# Side-chain replacements in a nanobody against a nuclear transport factor 2 family protein

The target, a nuclear transport factor 2 family protein from Cohaesibacter: MTNTVPIAVLRYFAARSPQAVVNCFSDDGTAMDEGNMYHGKAEILQWREAASKIQFEEEILSSRQDGSQTIVSCRLTGDFKGSPVNLDFCFELDGDQVSRLEIA

The starting binder, a 126-residue nanobody: QVQLVESGGGLVQAGGSLRLSCAVSGRTISDFNNGWFRQAPGKEREFVATIFLVGGPLLYADSVKGRFTISRDTAKNMVFLQMNSLKIEDTALYYCAVYGYDDDDDSDDDPFRFYWGQGTQVTVSS

Folding the sequences together gives this model.
Amino acid sequence: MTNTVPIAVLRYFAARSPQAVVNCFSDDGTAMDEGNMYHGKAEILQWREAASKIQFEEEILSSRQDGSQTIVSCRLTGDFKGSPVNLDFCFELDGDQVSRLEIA
Amino acid sequence: QVQLVESGGGLVQAGGSLRLSCAVSGRTISDFNNGWFRQAPGKEREFVATIFLVGGPLLYADSVKGRFTISRDTAKNMVFLQMNSLKIEDTALYYCAVYGYDDDDDSDDDPFRFYWGQGTQVTVSS
């Protein structure tokens, strides 16, 4: 049984650079965003560096637990088609690191 | 070197209110994310609320949303938790935390740190 929001998830949202985001993931961790899958820290870094070129704001709306997943709902507003949008950040953890993140 | 000292805990009847305070020394709270956690007997420490750095998005555990409010006073270097509509299941040792990237540890590959207080007890009775 885990916290309602594990520290690993707080660390993710506290990160303010692409490398800080990468540091939240396990070595074999994965992220899925916009239907694309990024495996391992090098691909996750590429993903976050590309995302950093788009100006947007994240507003954290709520969190919940769904089985072993922590789900944080956010509203993203920015310079992208479809803005504003509500997305769920679905985290799976391995110890104190993120093993899987799916944004949908 | 950073010290966090919680106060304001106590015994309160269900439905009542308490306000917790956290005095931070050695570091400036506005350089970090600020949070509250709690630990009930026999359970793991769990997240309660946080203010994220700069611009300060707030996040609350679902179990306390609408009842608890986190705030801070950066001039006094203090963090607060207003707890309303308290329930028996809110009984716990409440910890203040500051966390984030510590510039004083610049030789570390991962300078992310959590700094914790010693806690203040909140006991909610029926």

The site combines a helical stretch of the target (Ile7, Leu10, Arg11, Phe13, Ala14), nearby loop residues (Thr4, Val5, Arg16) and a strand around Ile60. The nanobody meets it with framework residues and the variable loops CDR2 and CDR3. Numbering runs sequentially along each chain and follows no antibody scheme.

All structures and outcomes here are computed predictions, with no binding measured. Each mutant is compared with the working design, the best sequence up to that point.

1. The replacement p.Asp109Glu lengthens an acidic CDR3 residue that has no stable contact with the target. Predicted binding is essentially unchanged, and the starting sequence remains the working design. Glu109 only grazes target Asn23, so its length probably matters little.

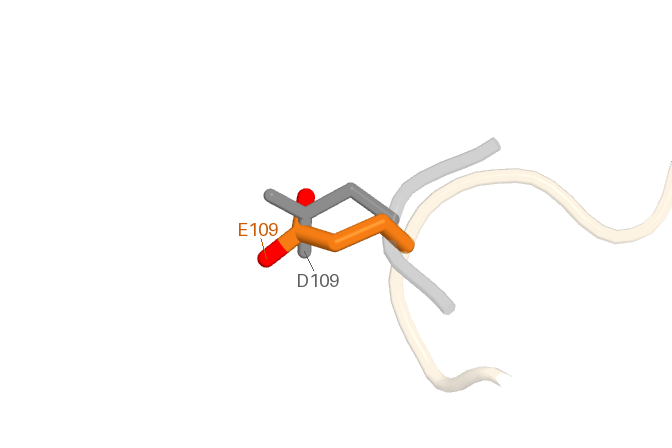
Close-up of p.Asp109Glu, with the old side chain gray and the new one orange; target residues, otherwise blue, are too distant to appear. The close-ups each come from a single predicted structure, whose polar contacts are dashed; only those that persist from model to model count as bonds in the text.

2. In CDR2, p.Gly56Asp puts an acidic side chain on a residue with no lasting target contact. The modelled interface improves, and Asp56 enters the working design. The aspartate makes no lasting contact either, although binder Glu46 and Phe47 now pack against target Thr4, and binder Tyr101 against target Ala15. An effect on loop shape is possible, but no direct contact explains the gain.

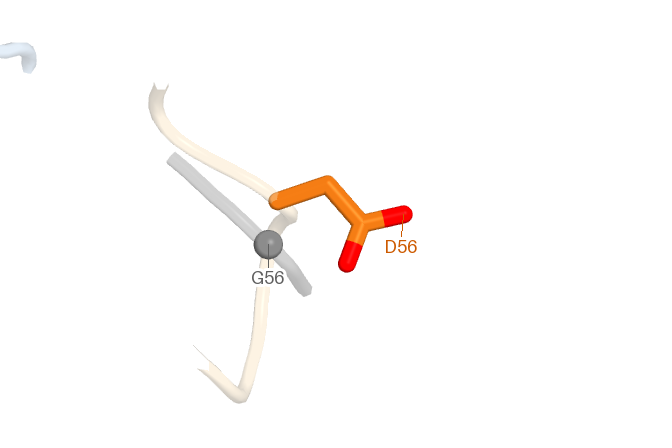
The p.Gly56Asp replacement, with no target residue near enough to draw.

3. Binder Leu53 in CDR2 brushes target Arg16, and p.Leu53Val shortens it. Expected affinity stays about level, so leucine is kept. Valine has no persistent contact with the target, which suggests that the light touch of leucine contributes little.

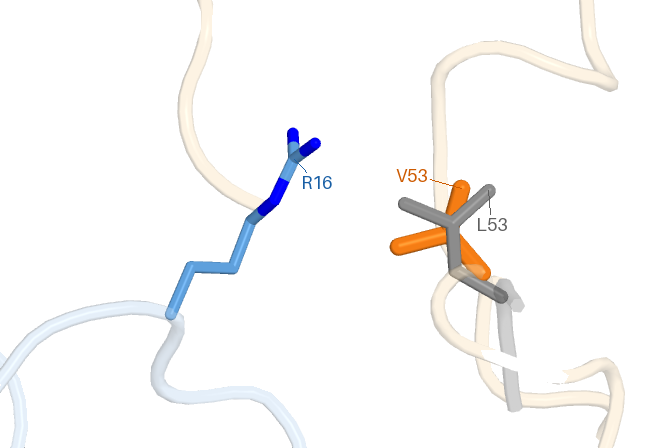
The p.Leu53Val replacement beside target Arg16.

4. With p.Asn33Tyr, an aromatic ring replaces a small CDR1 amide that just reaches target Ala14. The mutant is predicted to bind far worse and is dropped. Tyr33 packs against Ala14, but binder Phe47 loses target Leu10 and binder Phe52 loses target Phe13. The ring may crowd neighbours that already fit the helix.

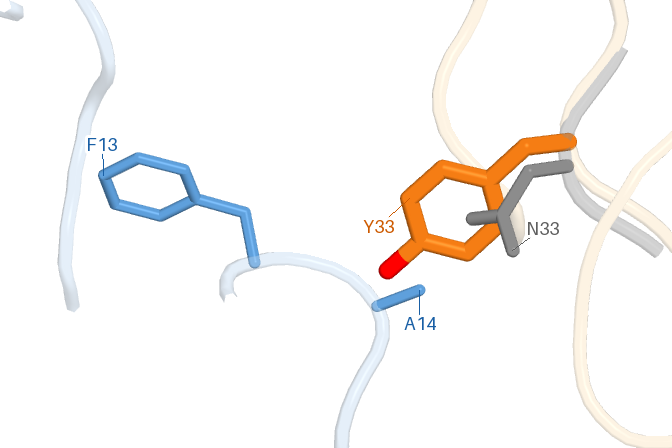
The p.Asn33Tyr replacement with target Phe13 and Ala14.

5. Binder Phe112 in CDR3 lies against target Arg11, and p.Phe112Asp exchanges its ring for a carboxylate. The modelled interface deteriorates sharply, so phenylalanine stays. Asp112 still touches Arg11 but forms no salt bridge, and binder Tyr101 loses target Ala15 and Ala20. An opposite charge seems a poor substitute for a broad ring that can cover an arginine side chain.

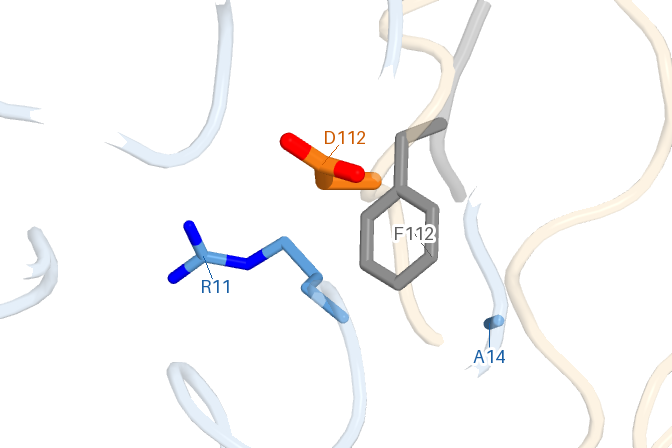
The p.Phe112Asp replacement with target Arg11 and Ala14.

6. The replacement p.Val54Ile adds a carbon to a CDR2 residue that has no regular partner on the target. It is expected to reduce affinity and is not kept. Ile54 reaches target Arg16, while binder Tyr60 loses its backbone hydrogen bond to target Ser63 and binder Tyr101 leaves target Ala15. The added bulk may shift the nanobody at a cost greater than the local gain.

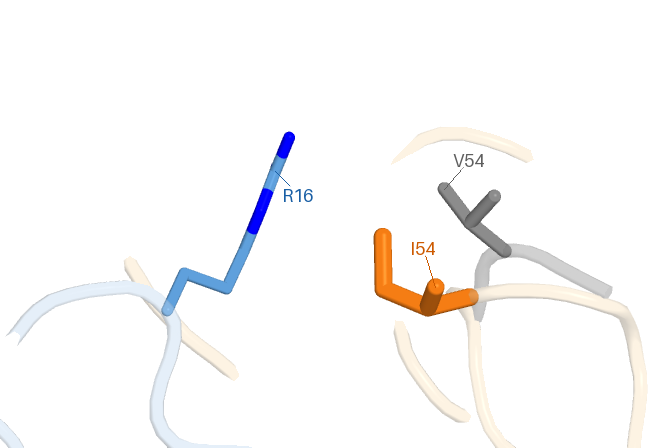
The p.Val54Ile replacement next to target Arg16.

7. Binder Leu59 in CDR2 spans target Val5 and Ile60, and p.Leu59Val trims it. Predicted binding is much worse, and the working design retains leucine. Val59 holds only Ile60, and binder Glu46 and Phe47 no longer pack against target Thr4. Bridging the target's loop and strand appears to need a hydrophobic side chain with enough reach.

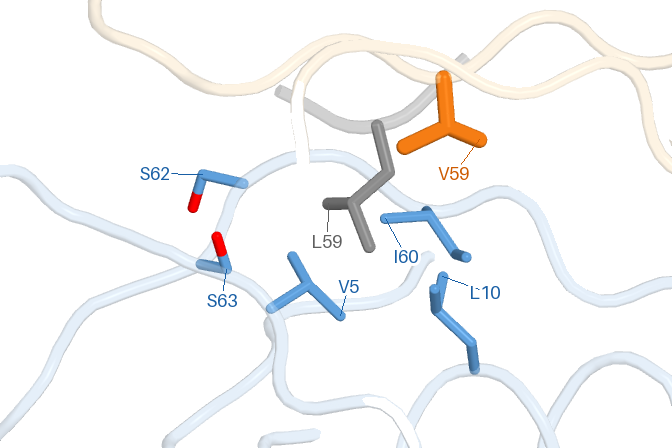
The p.Leu59Val replacement among target Val5, Leu10, Ile60, Ser62 and Ser63.

8. In CDR3, p.Phe114Leu replaces a ring resting on target Ile7 with an aliphatic group. The modelled interface deteriorates, and the mutant is set aside. Leu114 still meets Ile7, but packing elsewhere shifts away from target Thr4 and Val5 and toward target Ala14 and Ser62. The larger, flatter phenylalanine may seat the nanobody better.

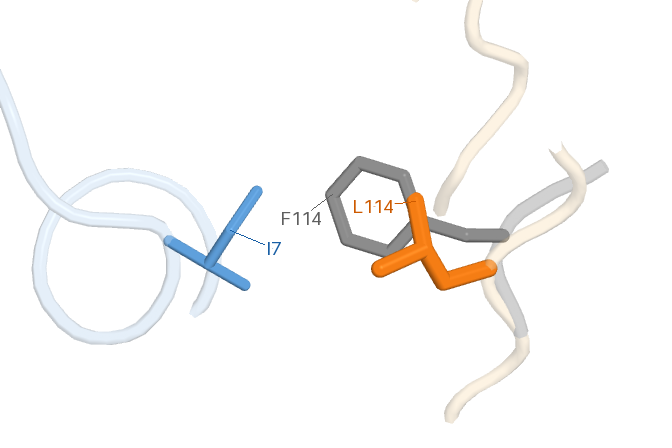
The p.Phe114Leu replacement beside target Ile7.

9. The replacement p.Phe112Ser puts a small, neutral polar group in place of the ring lying on target Arg11. It is expected to reduce affinity greatly and is discarded. Ser112 stays in touch with Arg11, but binder Leu59 loses target Val5 and packing at target Thr4 falls away. Since serine and aspartate both fare badly, loss of the large hydrophobic surface is a likelier cause than charge.

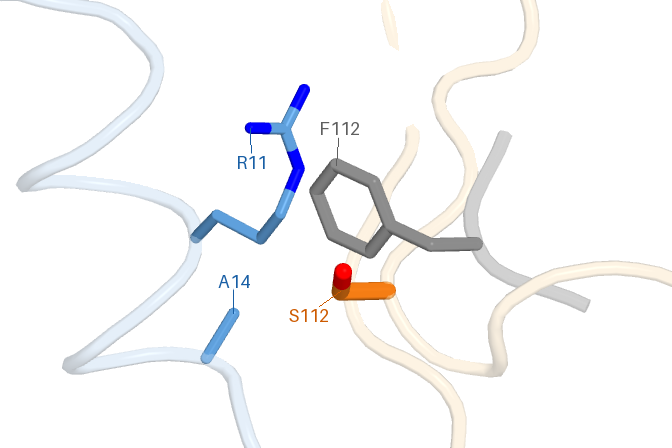
The p.Phe112Ser replacement with target Arg11 and Ala14.

10. Binder Pro57 in CDR2 sits against target Ile60, and p.Pro57Ile swaps its ring for a branched chain. The mutant is predicted to bind about equally well, leaving the working design as it is. Ile57 keeps Ile60 and also touches target Glu58. Proline's rigidity seems dispensable, while a hydrocarbon contact with an acidic residue apparently adds little.

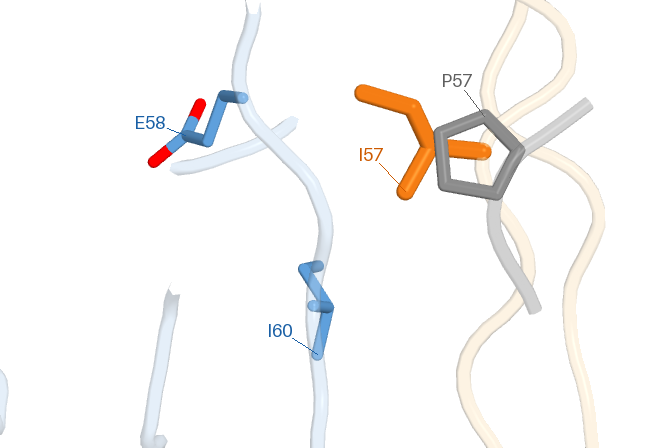
The p.Pro57Ile replacement with target Glu58 and Ile60.

11. At the same position, p.Pro57Arg puts a long, positively charged side chain where proline touches target Ile60. The modelled interface improves greatly, and Arg57 joins Asp56 in the working design. The arginine packs against target Glu58 and Ile60, forms a salt bridge with Glu58 and hydrogen-bonds to the backbone of target Phe13. It probably helps by linking strand and helix through polar interactions that isoleucine cannot make.

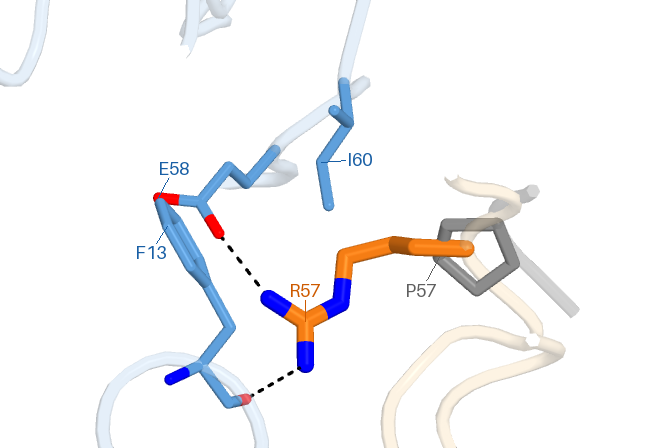
The p.Pro57Arg replacement with target Phe13, Glu58 and Ile60.

12. Binder Phe52 in CDR2 contacts target Leu10, Phe13, Ala14 and Ile60, and p.Phe52Val makes it smaller. This mutant is predicted to bind far worse and is not carried forward. Val52 merely skims Phe13 and Ile60, and binder Arg57 loses its packing against target Glu58. Valine is hydrophobic too, but seems too small to fill the space between helix and strand.

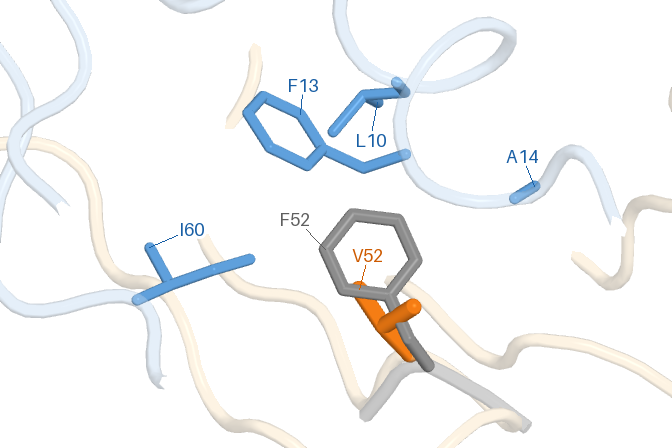
The p.Phe52Val replacement among target Leu10, Phe13, Ala14 and Ile60.

13. With p.Arg57Trp, an indole replaces the arginine that engages target Glu58, Ile60 and the Phe13 backbone. The modelled interface deteriorates markedly, so arginine remains. Trp57 packs against target Glu59 and Ile60 and hydrogen-bonds to the Glu58 backbone, but the salt bridge and the Phe13 bond are gone. Binder Tyr60 and Lys65 also lose their hydrogen bonds to the target strand. Bulk apparently cannot stand in for arginine's charge and geometry.

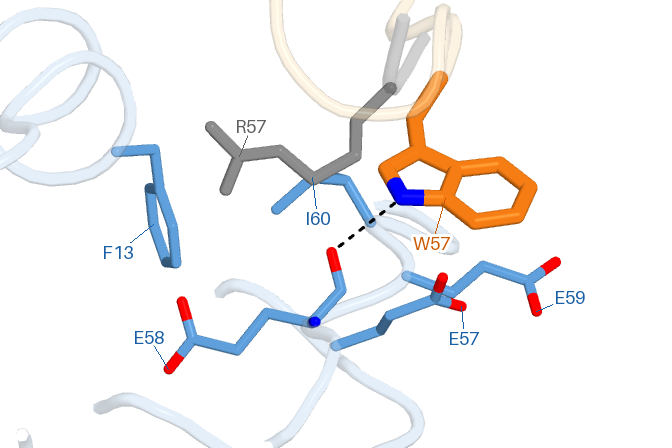
The p.Arg57Trp replacement with target Phe13, Glu57, Glu58, Glu59 and Ile60.

14. Binder Asp110 in CDR3 forms a salt bridge with target Arg11, and p.Asp110Asn removes its charge. Expected affinity hardly moves, and aspartate is retained. Asn110 makes no stable target contact, so this salt bridge seems to be worth little, perhaps because water competes for both charges.

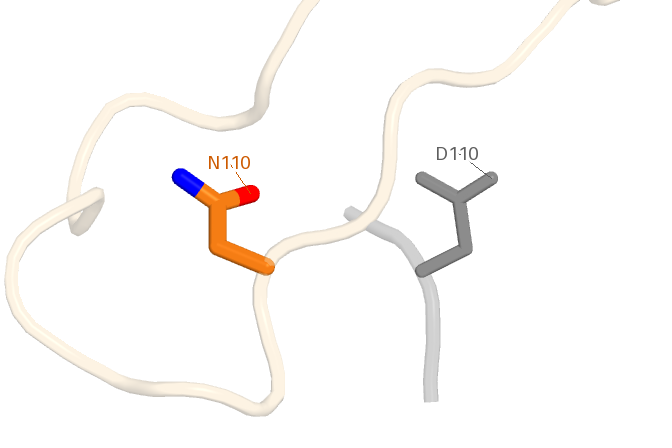
The p.Asp110Asn replacement, with the previous binder superimposed on the new pose and no target residue close enough to show.

15. The replacement p.Asn33Tyr returns, now alongside binder Arg57, at the asparagine that lightly touches target Ala14. Predicted binding is far worse, and Asn33 stays. Tyr33 packs against target Phe13 and Ala14 and hydrogen-bonds to the Phe13 backbone, while binder Phe52 loses target Leu10, Phe13 and Ala14. In both backgrounds, tyrosine seems to gain its contacts by displacing a more useful ring.

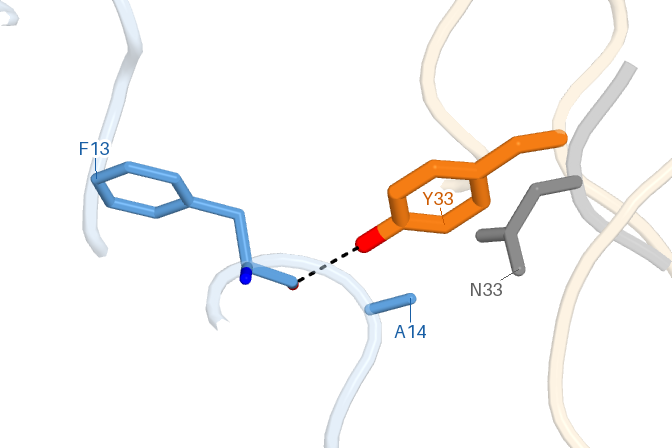
The p.Asn33Tyr replacement beside target Phe13 and Ala14.

16. In CDR2, p.Leu59Asn substitutes a similarly sized amide for the leucine on target Val5 and Ile60. It is expected to reduce affinity severely and is rejected. The mutant cannot be placed reliably on the target, so its contacts cannot be interpreted. Together with the valine result, this suggests that the position needs both reach and hydrophobicity.

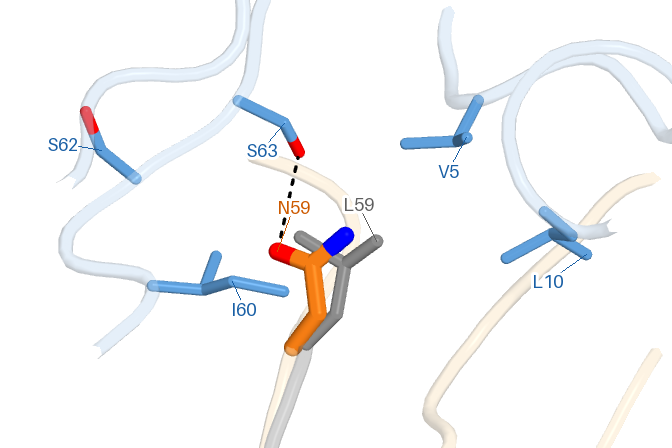
The p.Leu59Asn replacement with target Val5, Leu10, Ile60, Ser62 and Ser63.

17. Binder Thr50 in CDR2 makes glancing contact with target Leu10, and p.Thr50Pro turns it into proline. The modelled interface deteriorates steeply, and threonine is kept. Pro50 has no lasting target contact, and the backbone hydrogen bonds from binder Phe47 to target Thr4 and binder Tyr60 to target Ser63 disappear. Proline restricts the backbone and lacks an amide hydrogen, so it may distort the structure that supports these residues.

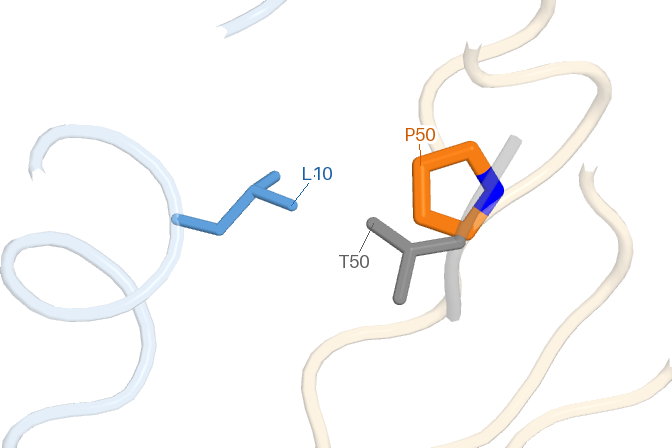
The p.Thr50Pro replacement near target Leu10.

18. The replacement p.Arg57Ala leaves a methyl group where arginine reaches target Phe13, Glu58 and Ile60. The mutant is predicted to bind much worse, so the working design stands. Ala57 only brushes Ile60, and binder Tyr60 and Lys65 lose their hydrogen bonds to target Ser63 and Leu61, as they do with tryptophan. This supports the idea that arginine also steadies neighbouring contacts along the strand.

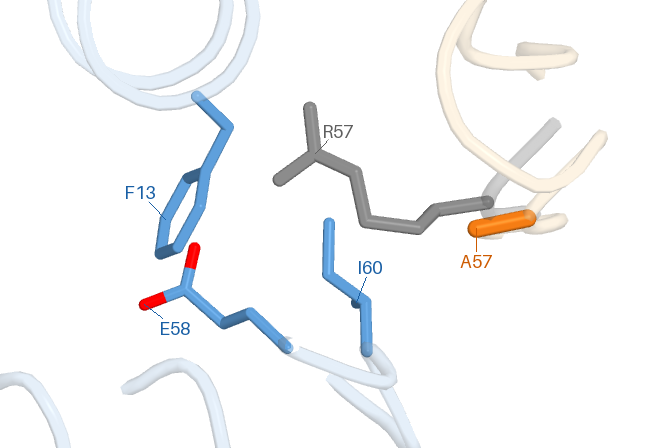
The p.Arg57Ala replacement with target Phe13, Glu58 and Ile60.

19. With p.Asp110Glu, the binder's salt-bridge partner for target Arg11 keeps its charge and grows longer. Predicted binding is about the same, and the replacement is not adopted. Glu110 has no persistent target contact, while binder Phe47 gains packing against target Thr4. As with asparagine, the bridge appears dispensable.

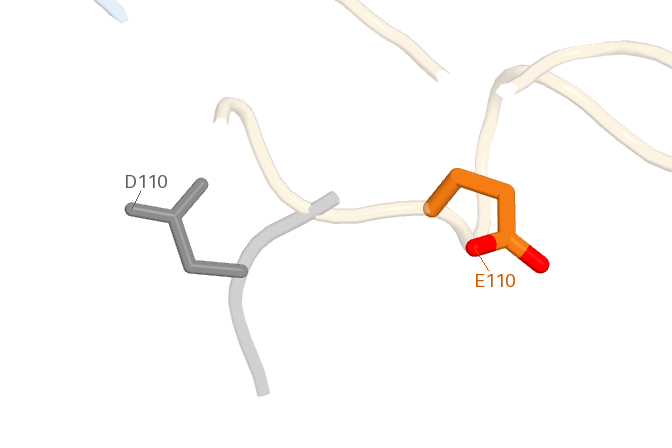
The p.Asp110Glu replacement, with the previous binder overlaid on the new pose and no target residue within drawing range.

The best design overall carries p.Gly56Asp and p.Pro57Arg: QVQLVESGGGLVQAGGSLRLSCAVSGRTISDFNNGWFRQAPGKEREFVATIFLVGDRLLYADSVKGRFTISRDTAKNMVFLQMNSLKIEDTALYYCAVYGYDDDDDSDDDPFRFYWGQGTQVTVSS

It is predicted to bind far better than the starting nanobody, and its interface is modelled with confidence.

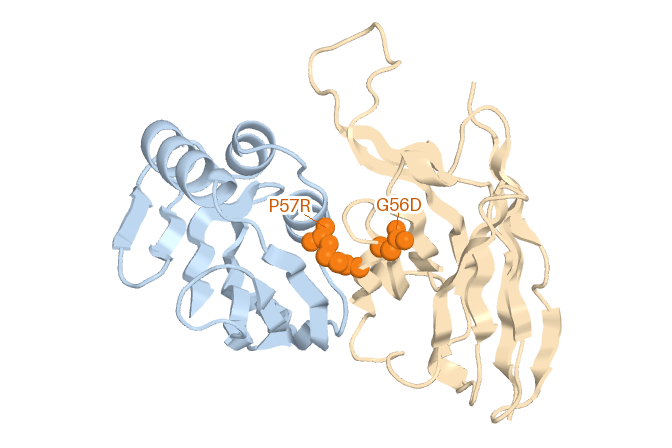
The final complex, with the target pale blue, the binder pale orange and the side chains that differ from the start shown as orange spheres.

Against this target, the predictions favor a hydrophobic centre with a well-placed positive charge beside it. Binder position 52 is best served by a large ring covering target Leu10, Phe13, Ala14 and Ile60, and position 59 by a leucine spanning target Val5 and Ile60. Phenylalanines at binder positions 112 and 114, against target Arg11 and Ile7, outperform the smaller residues tried. At binder position 57, arginine is preferred, probably because it pairs with target Glu58 while reaching the Phe13 backbone. Aspartate is favored over glycine at position 56, seemingly through an indirect effect.

The predictions disfavor shrinking those hydrophobic residues, making binder position 59 or 112 polar, and placing tyrosine at 33, isoleucine at 54 or proline at 50. They are largely indifferent to the conservative replacements tried at binder positions 53, 109 and 110, even when the salt bridge to target Arg11 is lost. Above all, they favor added contacts that leave binder Phe52 and Leu59 seated and the hydrogen bonds to the target strand intact.